Side-chain substitutions in a minibinder against a GerMN domain-containing protein

The target was a GerMN domain-containing protein from Cohnella cholangitidis, and the sequence used may represent a single domain of it.

Target sequence: MGCCQGALEQLILGPQNSKDLHAVLTSDMKIEKLTPLADTVNVSLKHSDWEPKALVPAEMMEALVLTLTEATGLPQVRVVMNGDDSFLDSEQRSYDRPVTRPAYVNTLSR

Starting minibinder, 82 residues: SIIFSITGVDSLEEALELVEEALREALPDDEELREEILEITRKHLEEIMKEGGPFLVALMFYFRGKDGKKRSLTLFMLFKPS

Co-folded model of the target and the binder:
């Protein structure tokens, strides 16, 4: 309720607020290990700027799972991030088990 | 929100071509925003190109469209610069 109301008040403020671009760069995630096993690609990632208190954006995890399933052809991904095998995303989902490819996402691959 | 996944890319130019295609599909009516996102993406990828090894790169954009609604776009890349 409050966040939706705040957004509506910004719309009332006029056209100079009609386009606010905010970029969130989640920086590079180096692939330390990638191991396909059965229907799951197990990936160990290193993210040098990631702080343990910061929750990983859920949108980033969705994109990561989509990308790795596309690249490997496997339907599931198991992720370990900086040695953490049960980290949380911004929607409080734990990554302590394999996750499946998102059902509806636009993709572009080469 | 919209997620574009880009794989199999090992050059800056190829990656940017795919990003431009995604932006035209996601933001057909806003050339200025597409150009801003593309420039941010180019600068980030140029920095990555200076390092070796494979990377997963996420660029998440939050913006307000011309209709005043909040929108988001995520470009996610498996980048293998050689």
């Amino acid at each position: 309720m409050g966040c939706c109301q705040g957004a509506l008040e910004q719309l009332i403020l006029g056209p100079q607020n009609s386009k606010d671009l905010h970029a969130v760069l989640t920086s590079d995630m180096k692939i330390e290990k990638l191991t396909p096993l059965a229907d799951t690609v197990n990936v160990s990632l290193k993210h040098s700027d990631w702080e343990p208190k910061a929750l990983v954006p859920a949108e980033m995890m969705e994109a990561l799972v989509l990308t790795l399933t596309e690249a490997t052809g496997l339907p599931q991904v198991r992720v370990v991030m900086n040695g953490d095998d049960s980290f949380l995303d911004s929607e409080q989902r734990s990554y302590d088990r394999p996750v499946t490819r998102p059902a509806y996402v636009n993709t572009l691959s080469r | 929100s919209i997620i574009f996944s880009i794989t199999g890319v090992d050059s800056l130019e190829e990656a940017l071509e795919l990003v431009e295609e995604a932006l035209r599909e996601a933001l057909p009516d806003d050339e200025e925003l597409r150009e801003e996102i593309l420039e941010i993406t180019r600068k980030h990828l140029e920095e990555i190109m200076k390092e070796g090894g494979p990377f997963l790169v996420a660029l998440m954009f939050y913006f307000r469209g011309k209709d005043g609604k909040k929108r988001s776009l995520t470009l996610f890349m498996l980048f293998k610069p050689s």

The site comprised the target's strand from His22 to Ile31, the loop preceding it, a helical surface from Glu59 to Ala71, and the segment around Leu108. The binder's second strand paired with the His22 strand, and its first with Leu108. All structures and outcomes described here were computed, and none came from an assay. Each variant was made from, and compared with, the incumbent, the best design up to that point.

The first variant combined I37V and F61K. Binder Ile37 and Phe61 had both rested against target Leu21, with Phe61 also reaching Ala23. The pair was a predicted loss for binding. No reliable pose emerged. Placing a charge on this nonpolar patch may have been costly, although the effects of the two substitutions could not be separated.

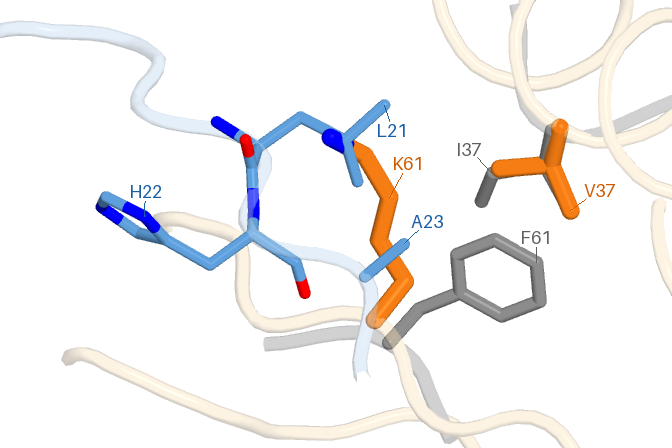
F61K and I37V laid onto the earlier pose near target Leu21, His22 and Ala23, with old side chains gray, new ones orange and target residues blue. In every panel, a dashed line is a polar contact in that particular model; some don't hold up in repeat predictions, and the text doesn't count them.

M60H replaced a binder methionine that touched target Glu59 and formed a backbone hydrogen bond with Val24. Against the target, this variant was predicted to perform worse than the incumbent. Its placement was uncertain; a rigid, polar ring probably fitted less well than a flexible, nonpolar chain.

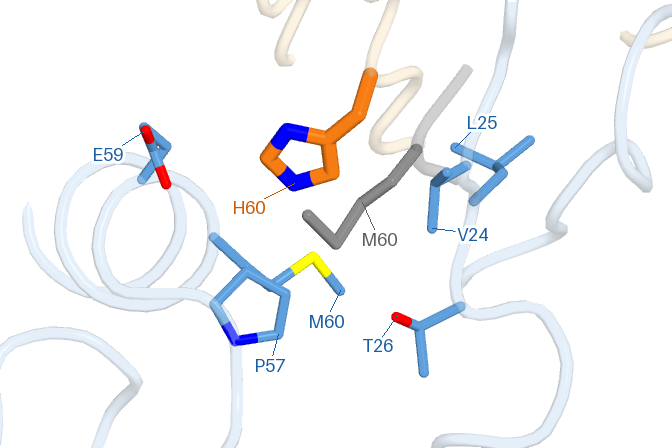
M60H with target Val24, Leu25, Pro57, Glu59 and Met60.

S5G removed the side chain of binder Ser5, which lay against target Leu66, Thr67 and Thr107, hydrogen-bonded to Thr67 and paired with the Leu108 backbone. With glycine in place, modelled affinity fell. The complex was poorly defined, perhaps because glycine offers little packing surface and tends to destabilize strands.

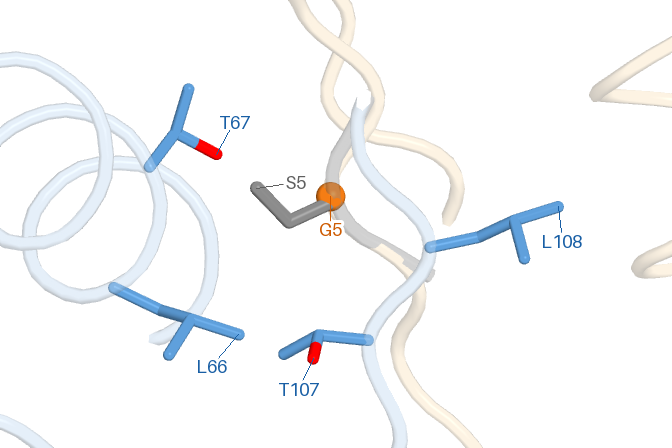
S5G laid onto the earlier pose, with target Leu66, Thr67, Thr107 and Leu108.

F4L altered the neighbouring binder residue, whose ring lay on target Asn106 and Leu108. The substitution lowered predicted affinity. No dependable pose remained to inspect, but leucine may have covered this segment less fully than a flat ring.

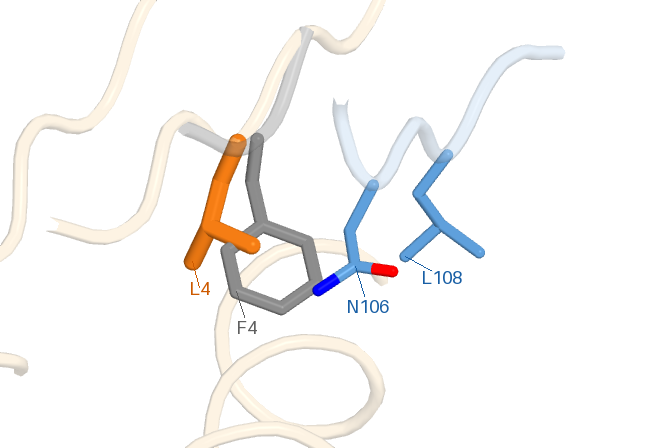
F4L laid onto the earlier pose, with target Asn106 and Leu108.

F61V returned to the binder phenylalanine beside target Leu21 and Ala23. Placed in the incumbent, it left computed binding about where it was, and was not retained. Valine touched target Val24 instead, and the backbone bond of binder Met60 moved from Val24 to Leu25. A smaller nonpolar residue apparently sufficed here.

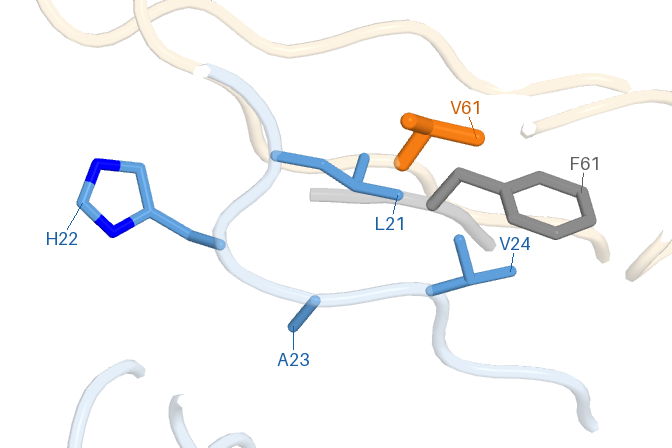
F61V with target Leu21, His22, Ala23 and Val24.

H44R and K70E were introduced together. Binder His44 had only grazed target Leu25 and Asp28, and binder Lys70 had no persistent target contact. The pair was a predicted gain for binding and became the incumbent. Arg44 formed a salt bridge with target Asp28, while binder Glu70 hydrogen-bonded to target His22. Either new polar contact could have contributed, as could accompanying adjustments in strand pairing.

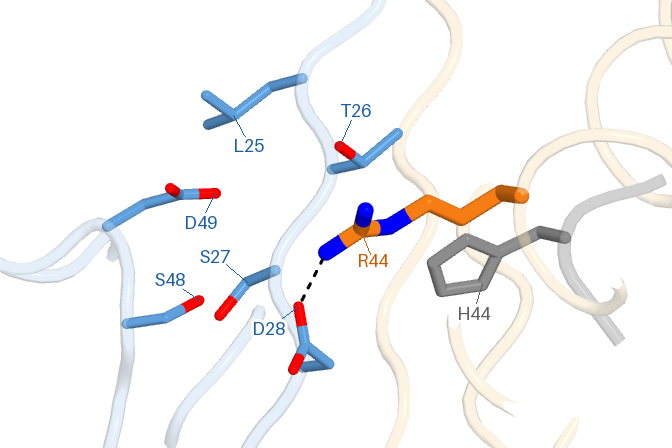
H44R with target Leu25, Thr26, Ser27 and Asp28.

The next variant carried A58L and E70Y. Binder Ala58 had paired with the backbone of target Ser27 and touched target Met60, while binder Glu70 bonded to His22. It was predicted to perform worse than the incumbent. Leu58 kept its contacts and added packing against Ser27, but Tyr70 merely leaned on His22, and the two chains' Met60 residues lost contact. Crowding or the missing hydrogen bond might have been responsible.

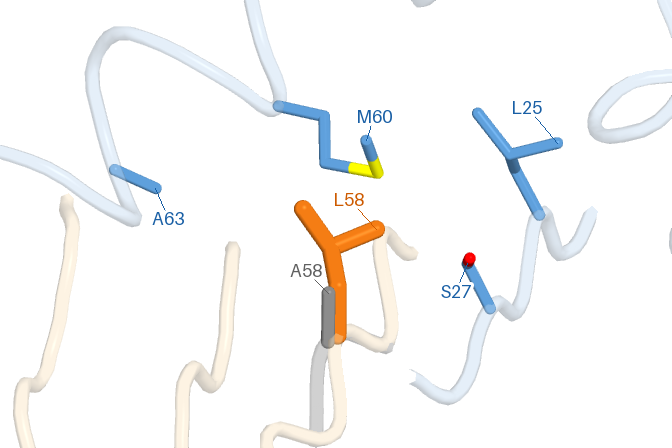
A58L with target Leu25, Ser27, Met60 and Ala63.

A22E changed a residue in the binder's first helix that had no stable contact with the target. Modelled affinity held roughly steady, and the incumbent stood. Glu22 formed a salt bridge with target Arg110, but the pose shifted and binder Phe4 left Leu108, so gains and losses may have cancelled.

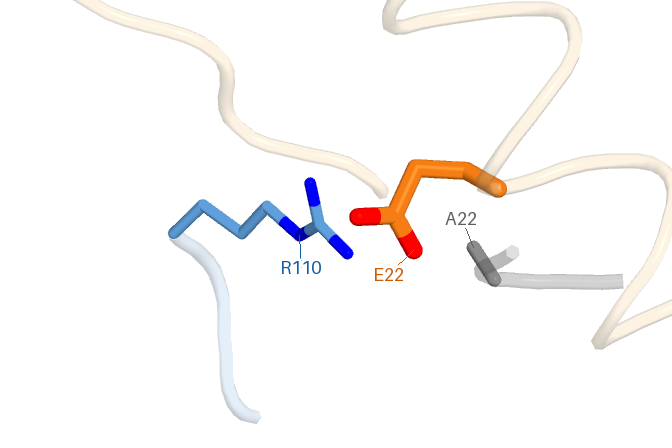
A22E with target Arg110.

E36K was paired with F63T. Binder Glu36 had hydrogen-bonded to target Ser18, and both it and binder Phe63 touched Leu21. Together the substitutions lowered predicted affinity. The binder could not be placed reliably, and either the charge reversal or the loss of the ring might explain this.

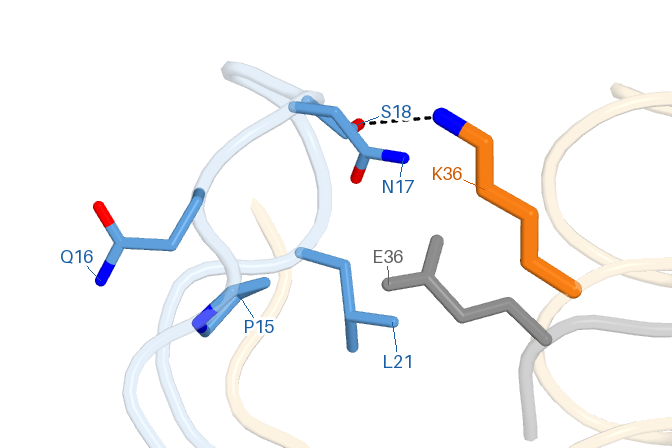
E36K with target Gln16, Asn17, Ser18 and Leu21.

F76M altered the binder's third strand, where Phe76 met target Met29, Ala63, Leu64 and Thr67. It shifted computed binding very favorably and was carried forward. Met76 kept the contacts with the target helix, while binder Ile3 gained target Glu62 and binder Thr7 reached Ala71 and the Arg110 backbone. The slimmer, flexible chain probably let the binder settle closer to the helix.

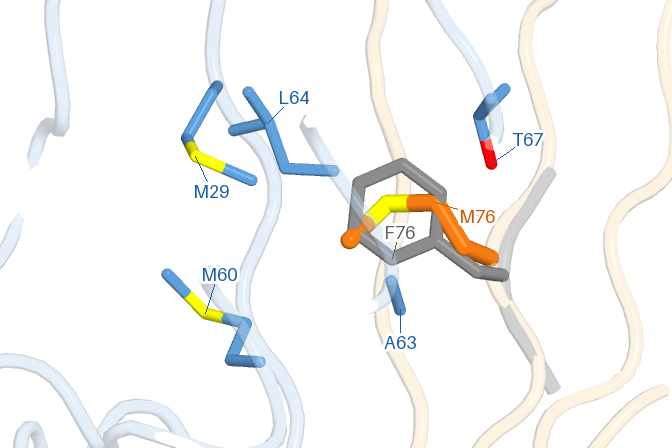
F76M with target Met29, Met60, Ala63, Leu64 and Thr67.

M76W then replaced that methionine, which lay against target Ala63, Leu64 and Thr67. This was a large predicted loss for binding. No convincing pose was found. Methionine thus outranked both aromatic residues, suggesting a space too confined for bulky rings.

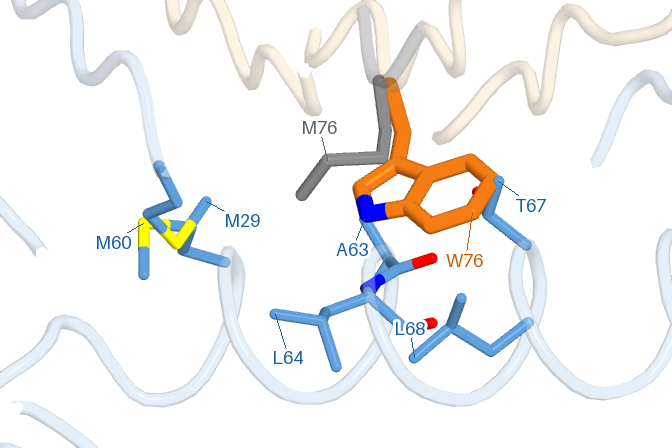
M76W laid onto the earlier pose, with target Met29, Ala63, Leu64 and Thr67.

F4P was combined with F55Y. Binder Phe4 had covered target Leu108, whereas binder Phe55 only brushed Met29, Lys30 and Ile31. The variant was predicted to perform worse than the incumbent. Tyr55 settled against Lys30, but Pro4 made no lasting contact, and binder Ser5 lost its backbone pairing with Leu108. Proline, which lacks an amide hydrogen and distorts strands, was the likelier cause, though it was not tested alone.

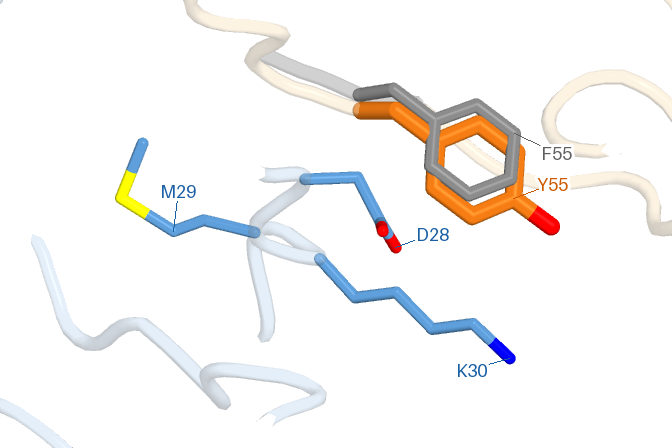
F55Y with target Asp28, Met29 and Lys30.

F63L changed only the binder ring that rested on target Leu21. With leucine there, modelled affinity fell sharply. The binder adopted a different pose, in which Leu63 touched target Ala23. Nonpolar character alone was apparently insufficient to hold the original arrangement.

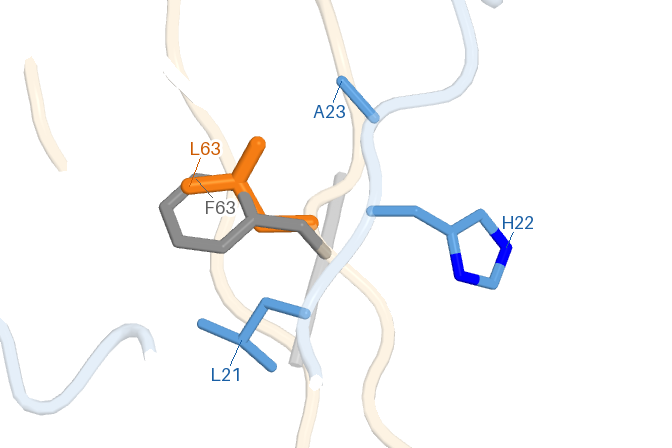
F63L with target Leu21, His22 and Ala23, the old binder laid onto the new pose.

E14D shortened binder Glu14, which formed a salt bridge with target Arg110. The substitution left predicted affinity essentially unchanged and was not kept. Asp14 had no regular target contact, implying that this bridge contributed little.

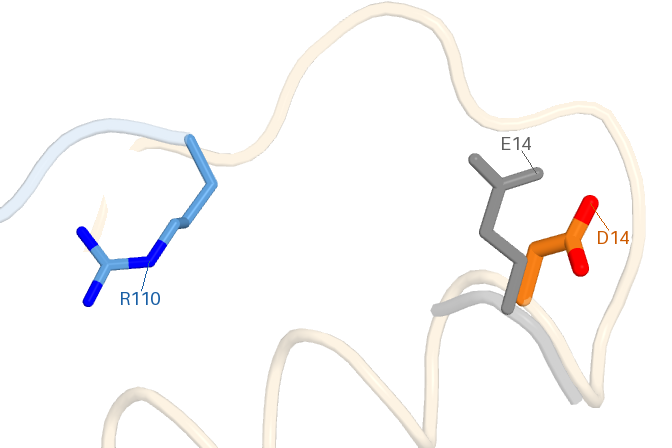
E14D with target Arg110.

S5A removed the hydroxyl of binder Ser5, then touching target Leu66, hydrogen-bonded to Thr67 and paired with the Leu108 and Arg110 backbones. It shifted computed binding favorably, giving a new incumbent. Ala5 lost the bond to Thr67 but nestled against Leu66, Thr67 and Thr107, and paired with Asn106 and Leu108. Taken with the glycine result, this suggested that a small side chain was useful and the hydroxyl dispensable.

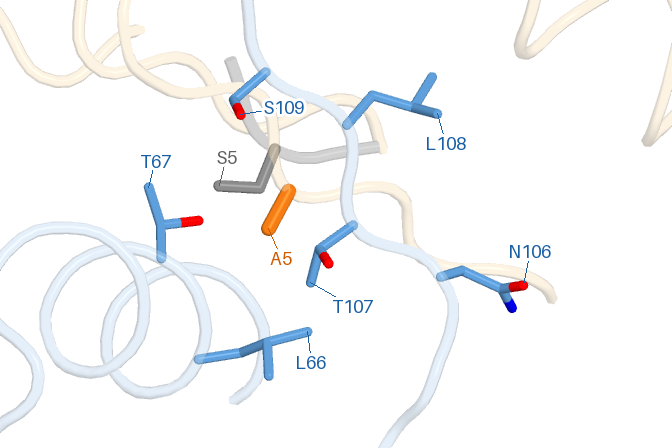
S5A with target Leu66, Thr67, Asn106, Thr107 and Leu108.

L56I altered binder Leu56, which paired with the backbone of target Met29 and sat among Met29, Ile31, Leu45, Leu64 and Leu68. It was a large predicted loss for binding. Ile56 retained no consistent target contact, and binder Ile3, Phe55 and Met76 also lost contacts. Branching next to the backbone probably prevented isoleucine from entering the pocket that leucine had filled.

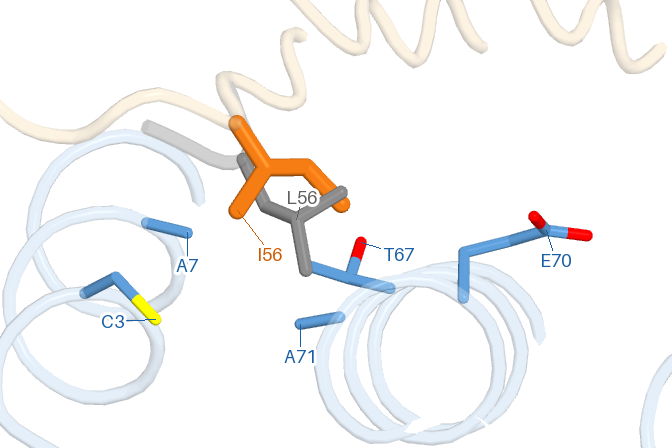
L56I with target Cys3, Ala7, Thr67, Glu70 and Ala71, the old binder laid onto the new pose.

L59F enlarged binder Leu59, which lay against target Thr26. The variant was predicted to perform far worse than the incumbent. Phe59 still touched Thr26, and binder Met60 lost target Glu59. So small a change in contacts did not explain the size of the decline.

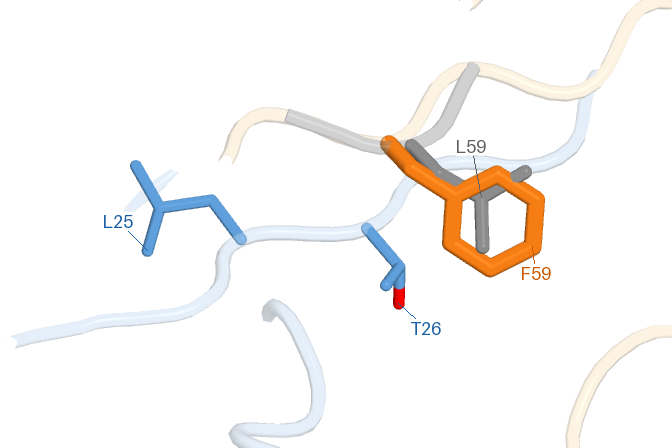
L59F with target Leu25 and Thr26.

F63H put a polar ring in place of the binder phenylalanine on target Leu21. Modelled affinity fell steeply. No trustworthy pose resulted. Alongside the leucine result, this suggested that the position needed a ring that was both large and nonpolar.

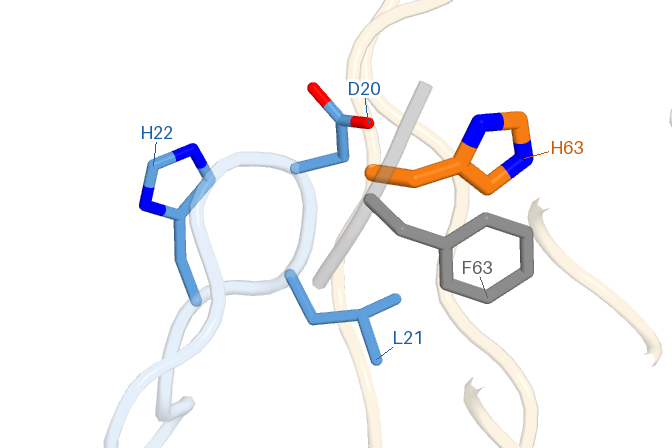
F63H with target Asp20, Leu21 and His22.

I2V and I3Y changed adjacent binder residues. Ile2 had skimmed target Asn106, while Ile3 lay against Glu62, Ala63 and Tyr104. The pair greatly lowered predicted affinity. Val2 remained marginal, whereas Tyr3 gave up Tyr104, touched target Glu59 and hydrogen-bonded to Glu62. Tyrosine's bulk may have outweighed its new bond, but neither substitution was isolated.

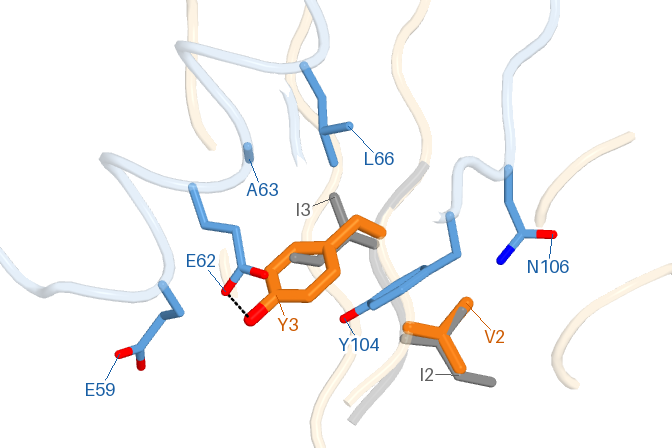
I3Y and I2V with target Glu59, Glu62, Ala63, Tyr104 and Asn106.

The best design overall carried S5A, H44R, K70E and F76M. It was predicted to bind far better than the starting design, with a confidently modelled interface.

Final sequence: SIIFAITGVDSLEEALELVEEALREALPDDEELREEILEITRKRLEEIMKEGGPFLVALMFYFRGKDGKERSLTLMMLFKPS

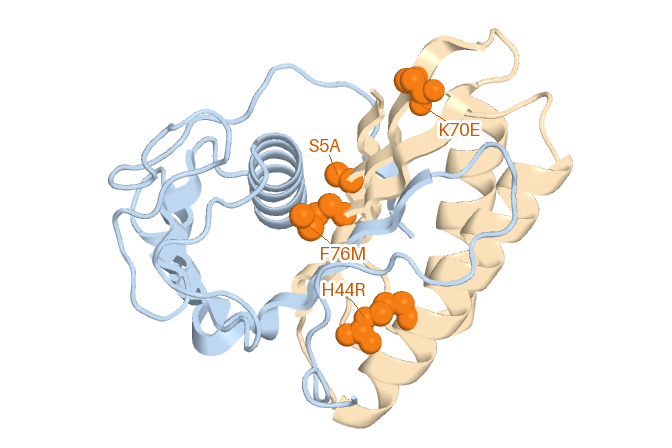
The final complex, with the target pale blue, the binder pale orange and side chains that differ from the start as orange spheres.

Overall, the predictions favored a binder that paired its strands with the target's His22 to Ile31 and Asn106 to Leu108 segments and supported them with closely fitted nonpolar side chains. These were leucine at binder position 56 in the pocket by target Met29 and Leu64, methionine at 76 against the helix, alanine at 5 beside Leu66 and Thr67, and phenylalanine at 63 on Leu21 and at 4 on Leu108. Binder Leu59, Met60 and probably Ile3 were also best retained, while position 61 tolerated valine. Among polar contacts, binder Arg44 facing target Asp28 and binder Glu70 facing His22 were favored as a pair, whereas making or breaking a salt bridge to Arg110 had little net effect.

The predictions disfavored aromatic bulk at binder positions 59 and 76, isoleucine at 56, histidine at 60 or 63, leucine at 4 or 63, and glycine or, probably, proline in the first strand. Shape mattered as well as hydrophobicity, since even conservative exchanges could undo the modelled interface.